Q: A methionine at the very start of the target's chain lies in the binding site. What protein is this, and what are the starting sequences?
The target, a bacterial MarR family transcriptional regulator: MKPEKQIAALISRVRSSINRFLIQELKQNGIEGLAPSHGGILFHLFNNEQVTMKQLATAVRRDKSTVTALVDKLVDKGFAHKTVCPEDQRTFYVHLTERGKSFQPVFEQVSERLISRIWQGIDPADQKEVIRILHQIESNFR
The starting design, an 80-residue minibinder: MKFNLSEEEAWELLMAVIAVLDEFDFDVLAAKLDSGVRRRSGDPEEARRANEAIDRAVEEYRRSLEQLRDDLFDYLEELD

The predicted pose of the binder on its target:
Amino acid sequence: MKPEKQIAALISRVRSSINRFLIQELKQNGIEGLAPSHGGILFHLFNNEQVTMKQLATAVRRDKSTVTALVDKLVDKGFAHKTVCPEDQRTFYVHLTERGKSFQPVFEQVSERLISRIWQGIDPADQKEVIRILHQIESNFR
Amino acid sequence: MKFNLSEEEAWELLMAVIAVLDEFDFDVLAAKLDSGVRRRSGDPEEARRANEAIDRAVEEYRRSLEQLRDDLFDYLEELD
């Protein structure tokens, strides 16, 4: 296969490797049953003491039913809980549990290891060039 | 692996597999199926076991597509 035709497969394989790395690193730190889609939700919850389900949906750019399903998984795993808003009983606030909060350093460490793994063996000048080229490719689809 | 495909057929299949892997949200599928099981089950232990089986099946499906992508890529490299 010609090199210029390899790009879609290489991007797909890199994405798969990143996701597998994240799942394996979380598992090694005692966190199982979470998916990469939970990352954005957890990031928002780590940085905001409480949020509504609607605010979460907006922050991660997903519909409310999708976010509800993902949050319910976090609740089942003991990372989060929901409370009813006193002013609007159809609104739920989402909070991290103490167990959920305790894993913030693990998520930060895993993120740092991911970045280090991505750029392993790649000089800073090449890193900058990779980013520039990826932006150009992205812009070609606008 | 032996696919007995032309270069054009193998490339078209590879692109289709990549499209599924990149655009299909396996995590959301698993989460929605898990939610459905919880709503229908009266036994928490049965629901937990069913949700674990669903999560495993979705992950095995993803891995099978990843393997097919990698095998098609290798097949196309061998044709050159």
């Amino acid at each position: 296969m010609k090199p210029e035709k390899q790009i879609a497969a290489l991007i797909s394989r890199v994405r798969s490797s990143i996701n597998r790395f994240l799942i394996q690193e979380l598992k090694q730190n005692g966190i199982e049953g979470l998916a990469p889609s939970h990352g954005g939700i957890l990031f928002h919850l780590f940085n905001n003491e409480q949020v509504t389900m609607k605010q979460l949906a907006t922050a991660v750019r997903r519909d409310k039913s999708t976010v509800t399903a993902l949050v319910d998984k976090l609740v089942d795993k003991g990372f989060a809980h929901k409370t009813v808003c006193p002013e609007d009983q159809r609104t739920f606030y989402v909070h991290l549990t103490e167990r959920g909060k305790s894993f913030q350093p693990v998520f930060e460490q895993v993120s740092e290891r991911l970045i280090s793994r991505i750029w392993q063996g790649i000089d800073p000048a090449d890193q900058k060039e990779v980013i520039r080229i990826l932006h150009q490719i992205e812009s070609n689809f606008r | 692996m032996k696919f007995n495909l032309s270069e054009e057929e193998a490339w078209e299949l590879l692109m289709a597999v990549i499209a599924v892997l990149d655009e299909f949200d396996f995590d959301v599928l698993a989460a929605k199926l898990d939610s459905g099981v919880r709503r229908r089950s009266g036994d928490p232990e049965e629901a937990r076991r069913a949700n674990e089986a669903i999560d495993r099946a979705v992950e095995e499906y993803r891995r099978s597509l990843e393997q097919l992508r990698d095998d098609l890529f290798d097949y196309l490299e061998e044709l050159d």

A: That is the target's Met1, at the edge of a mostly helical site rich in arginine and lysine. The binder meets the site with three helices. Every structure and binding effect here is computed rather than measured. Each mutant is compared with the reference, the best design so far.

Q: Would the binder be predicted to bind better or worse after D34E?

A: Better. Asp34, on the binder's second helix, forms a salt bridge with the target's Lys73, and Glu34 keeps it. The longer side chain may reach the lysine more comfortably. D34E enters the reference.

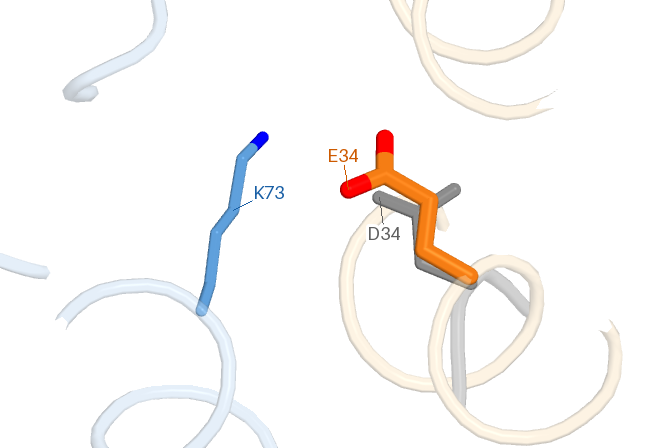
D34E beside the target's Lys73, with the old side chain gray, the new one orange and target residues blue. Dashes in these pictures mark polar contacts in a single prediction; only those that persist from model to model count as bonds in the text.

Q: Is the W11Y mutant a weaker or stronger partner for the target?

A: Stronger, the prediction says. Trp11, on the binder's first helix, rests against the target's Lys5, while Tyr11 reaches both Lys5 and Met1. The smaller ring perhaps fits better between them. W11Y is carried forward.

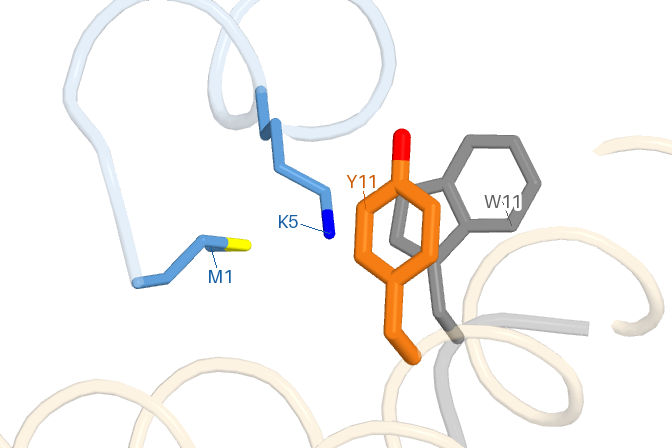
W11Y with the target's Met1 and Lys5.

Q: Is complex formation favoured or disfavoured by E34M with L76F?

A: Strongly disfavoured, as modelled. Met34 touches the target's Lys73 but cannot pair with its charge. On the binder's third helix, Phe76 contacts the target's Met1 and Lys5 but lacks Leu76's backbone hydrogen bond to Met1. The binder's Tyr11 also loses Met1, and a new salt bridge from its Arg38 to the target's Asp72 does not compensate. Either mutation could be responsible, and neither is kept.

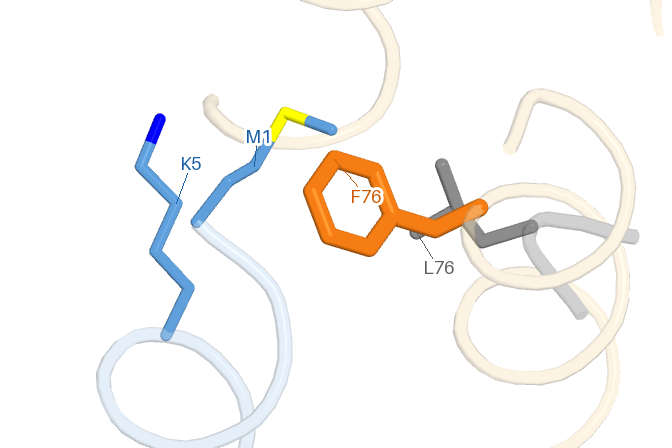
L76F with the target's Met1 and Lys5.

Q: How would you classify the predicted effect of I18D on affinity: enhancing, neutral or detrimental?

A: Very detrimental. Ile18, on the binder's first helix, covers the target's Ala8, Ala9 and Ser12. Asp18 offers only a hydrogen bond to Ser12, and the binder's Met15 loses Ala8. Despite some new contacts elsewhere, putting a charge against this largely nonpolar patch is probably costly. Ile18 stays.

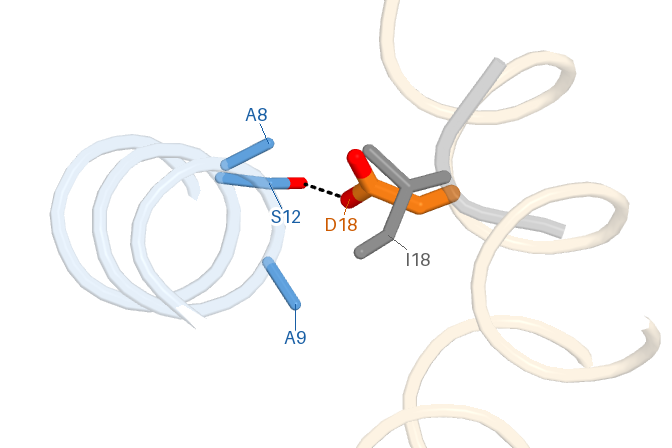
I18D with the target's Ala8, Ala9 and Ser12.

Q: How does the D55L mutant bind compared with the reference?

A: More weakly, by prediction. Asp55, on the binder's third helix, also forms a salt bridge with the target's Lys73, whereas leucine only grazes it. The lysine seems to benefit from an acid here even with the binder's Glu34 present, so Asp55 remains.

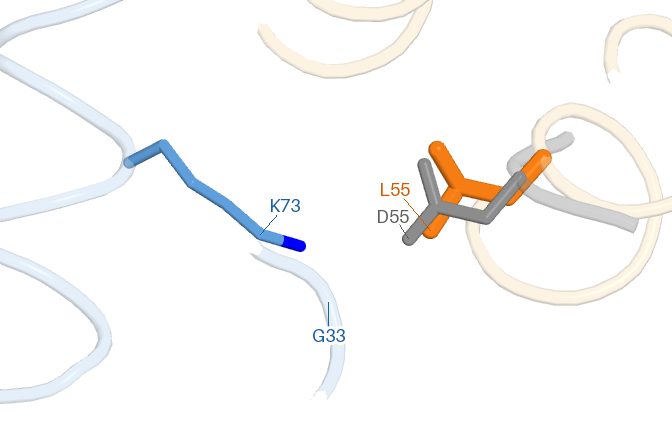
D55L with the target's Gly33 and Lys73.

Q: Would binding be better or worse after L76K?

A: Worse, in the model. Lys76 still touches the target's Met1, but the backbone hydrogen bond goes, as does the contact between the binder's Tyr11 and Met1. The mutant containing Phe76 shows the same losses, suggesting that leucine helps seat the target's chain end. Leu76 is retained.

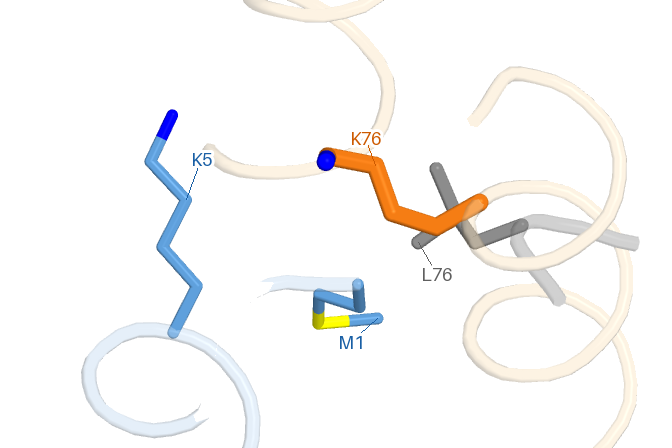
L76K with the target's Met1 and Lys5.

Q: Does S64T make a weaker or stronger partner?

A: Neither, as computed. Neither serine nor threonine at this third-helix position has a lasting contact with the target. A hydrogen bond appears between the binder's Asp25 and the target's Ser37, without evident benefit. The reference stands.

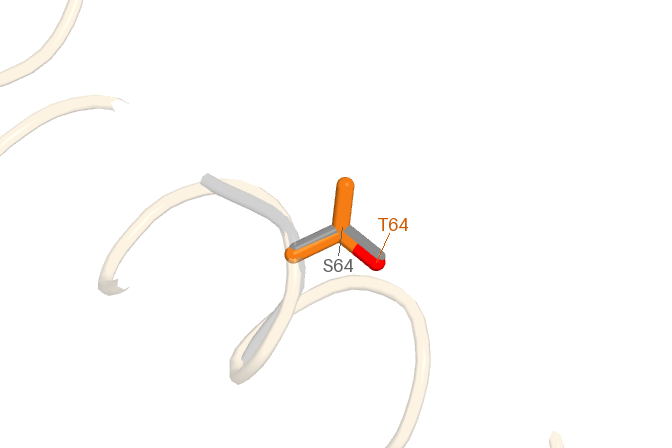
S64T, with no target residue close enough to draw.

Q: Does E7I favour or disfavour the complex?

A: It is predicted to disfavour it. Glu7, on the binder's first helix, only brushes the target's Met1, and Ile7 makes no stable contact. The cost may be indirect: the binder's Tyr11 loses the target's Lys5, and its Leu76 loses the backbone bond to Met1. Glu7 stays.

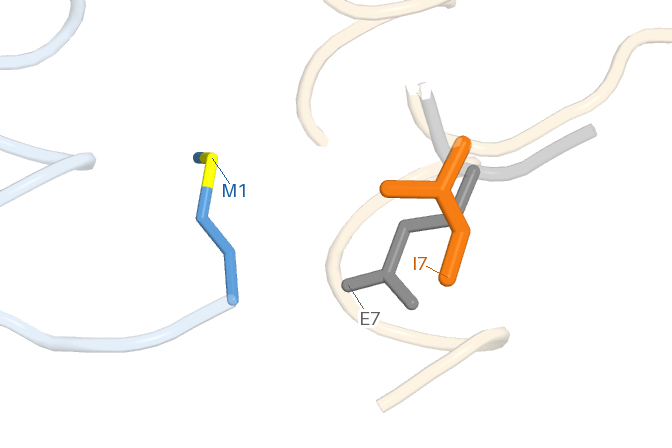
E7I with the target's Met1.

Q: Are S35Q and E77Q together enhancing, neutral or detrimental?

A: Enhancing for predicted affinity. Ser35, on the binder's second helix, hardly reaches the target's Asp72, while the longer Gln35 hydrogen-bonds to it and lies against Ala69. On the third helix, Gln77 gives up Glu77's hydrogen bond to the target's Gln6. The binder's Asp25 also gains a bond to the target's Ser37. Gln35 is a plausible source of the gain, but its effect is not isolated. Both mutations join the reference.

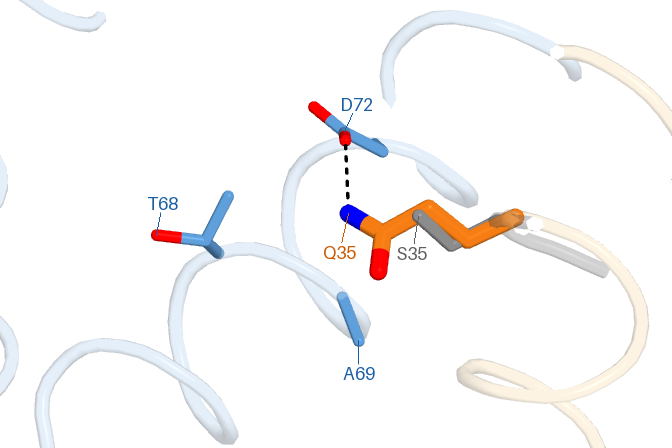
S35Q with the target's Thr68, Ala69 and Asp72.

Q: How does the L21D mutant compare with the reference?

A: It is expected to bind more weakly. Leu21, on the binder's first helix, skims the target's Ser12 and Arg15, and Asp21 forms a salt bridge with Arg15. That new contact does not explain the decline, though aspartate's poor fit in helices might. Leu21 is kept.

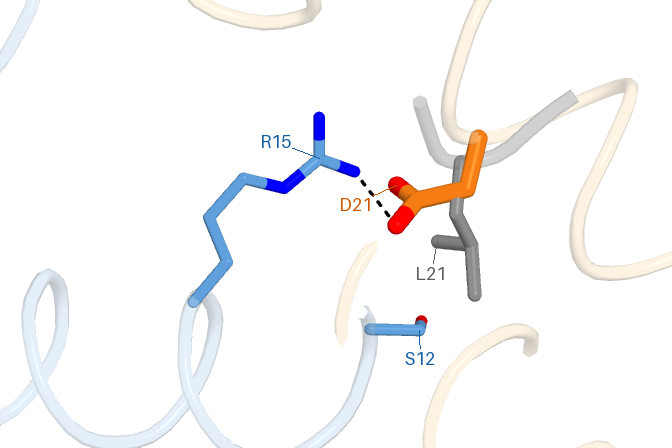
L21D with the target's Ser12 and Arg15.

Q: Would the binder do better or worse with E34W and D55Q?

A: Worse, according to the prediction. Trp34 leaves the target's Lys73 to contact and hydrogen-bond with its Asp76, while Gln55 scarcely meets Lys73. The lysine thus loses its acidic partners. Since D55L alone is unfavourable, the tryptophan need not be to blame. Both mutations are dropped.

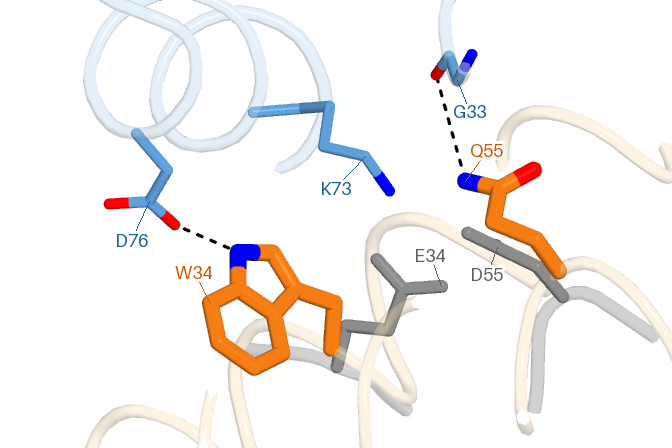
E34W and D55Q with the target's Gly33, Lys73 and Asp76.

Q: Is the D80F mutant a weaker or stronger partner?

A: Apparently neither, in the computed complex. Asp80, the binder's last residue, lightly touches the target's Met1. Phe80 makes a backbone hydrogen bond to it, which needs no aromatic ring, and the binder's Gln77 settles against the target's Gln6. The reference is unchanged.

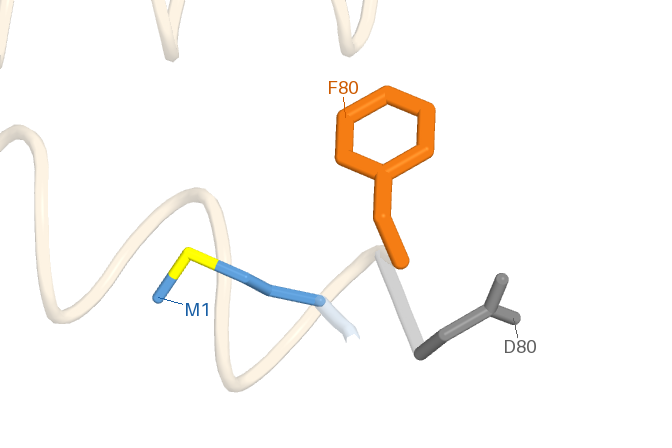
D80F with the target's Met1.

Q: Is complex formation favoured or disfavoured by E66I?

A: Neither; it is predicted to be about the same. Glu66, on the binder's third helix, has a hydrogen bond to the target's Ser16 and a salt bridge with its Arg20. Ile66 retains only a faint touch on Ser16. Those polar contacts seem to add little, perhaps because water competes for them. The mutation is not adopted.

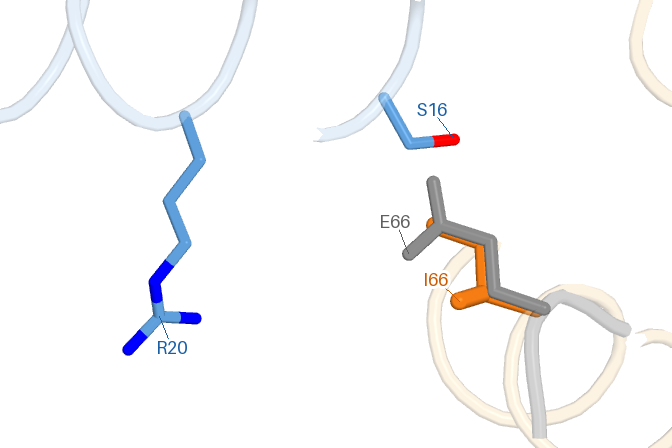
E66I with the target's Ser16 and Arg20.

Q: How would you classify Q77F?

A: Neutral for modelled affinity. Gln77 only grazes the target's Met1 and Gln6, while Phe77 lies against both and Lys5. The binder also gains contacts with the target's Ala9 and Leu10, but its Phe73 and Leu76 lose Met1. Gains and losses may cancel, and Gln77 stays.

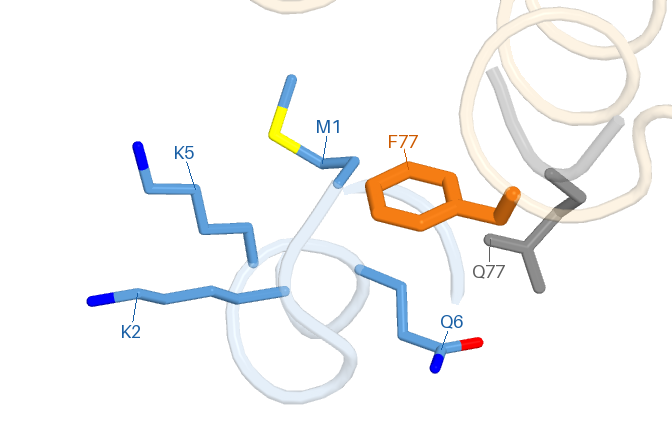
Q77F with the target's Met1, Lys2, Lys5 and Gln6.

Q: How does a mutant combining I18V, D22A, F24I and S64G bind?

A: More tightly than the reference, by prediction. Val18 still covers the target's Ala8, Ala9 and Ser12. Ala22, also on the first helix, gives up Asp22's salt bridge with the target's Arg15. In the following loop, Ile24 brushes Arg15, whereas Phe24 has no lasting contact. Gly64, like Ser64, stays clear of the target.

The binder's Leu14 now reaches the target's Met1 and Ala9, and its Lys32 reaches Ala69, so the helices may sit more snugly. No single mutation can be credited, and all four are carried forward.

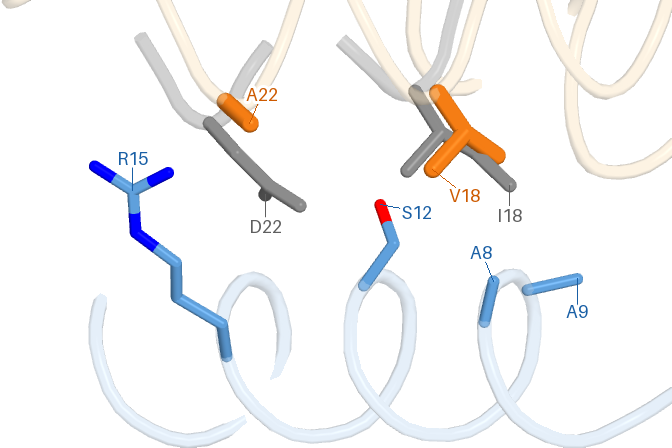
I18V and D22A with the target's Ala8, Ala9, Ser12 and Arg15.

Q: Would binding be better or worse after Y11Q, A31Y, K32Y and R38K?

A: Far worse, as predicted. Gln11 largely loses the tyrosine's hold on the target's Met1 and Lys5. On the second helix, Tyr31 keeps the target's Ala69 but trades Leu70 for a hydrogen bond to Asp72, and Tyr32 touches Ala69 as Lys32 does. Lys38 loses Arg38's contacts with the target's Asp72 and Asp76, salt bridge included.

The binder's Asp25 and Asp27 also lose hydrogen bonds to the target's Ser37. The new rings may push the helix out of place, but the effects cannot be separated. None of these mutations is kept.

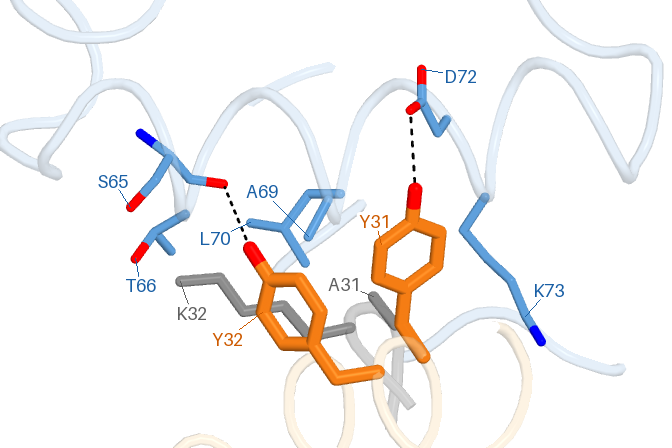
A31Y and K32Y with target residues including Ala69, Leu70 and Asp72.

Q: Is the E23S mutant a weaker or stronger partner?

A: Neither, the model suggests. Position 23, at the end of the binder's first helix, has no lasting target contact with either side chain. The binder's Lys32 loses the target's Ala69, and its Arg38 loses the salt bridge with Asp76, at no clear cost. The reference stands.

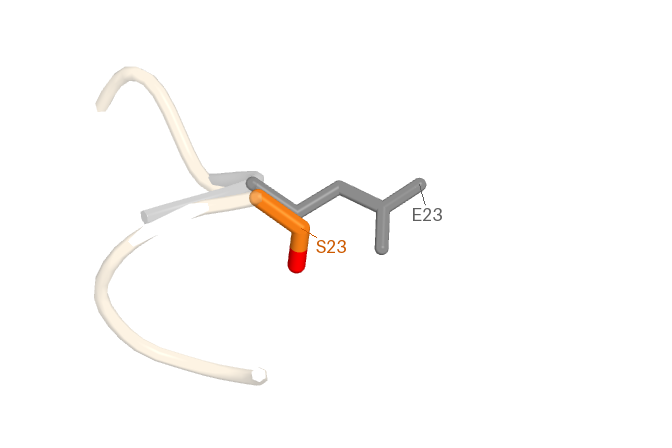
E23S, with no target residue near enough to show.

Q: Which design comes out best overall?

A: The one carrying W11Y, I18V, D22A, F24I, D34E, S35Q, S64G and E77Q. It is predicted to bind far better than the start, with a confidently modelled interface.
Its sequence is: MKFNLSEEEAYELLMAVVAVLAEIDFDVLAAKLEQGVRRRSGDPEEARRANEAIDRAVEEYRRGLEQLRDDLFDYLQELD

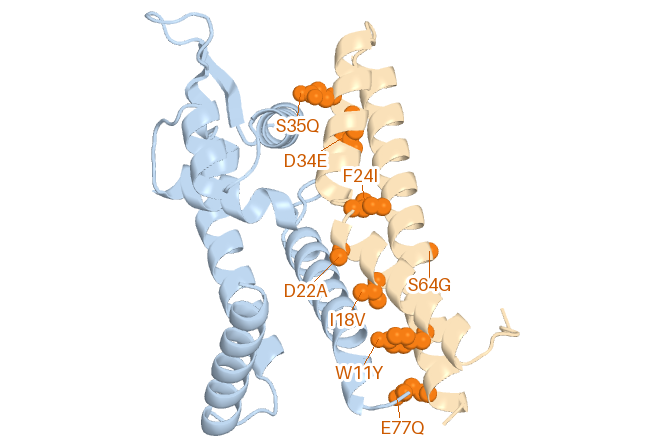
The whole final complex, with the target pale blue, the binder pale orange and side chains that differ from the start as orange spheres.

Q: What does this target want from a binder?

A: The predictions favour a nonpolar side chain, valine or isoleucine, at binder position 18 over the target's Ala8 and Ala9. Around the target's Met1, they favour the binder's Tyr11 and Leu76, with Glu7 nearby. For the target's Lys73, they favour acids at binder positions 34 and 55, with glutamate preferred at 34.

The best design also sets Ala31 and Gln35 against the target's Ala69, and Arg38 against its Asp76, though none is tested alone. Its Asp27, Arg69, Asp70 and Phe73 make further contacts but are never varied. Binder positions 23, 64, 66, 77 and 80 tolerate the substitutions tried.

The predictions argue against aspartate at binder position 18 or 21, lysine at 76 and removing the acid at 55, and less certainly against bulky rings at 31 and 32. They favour a close nonpolar fit and selected charge pairs over simply adding salt bridges.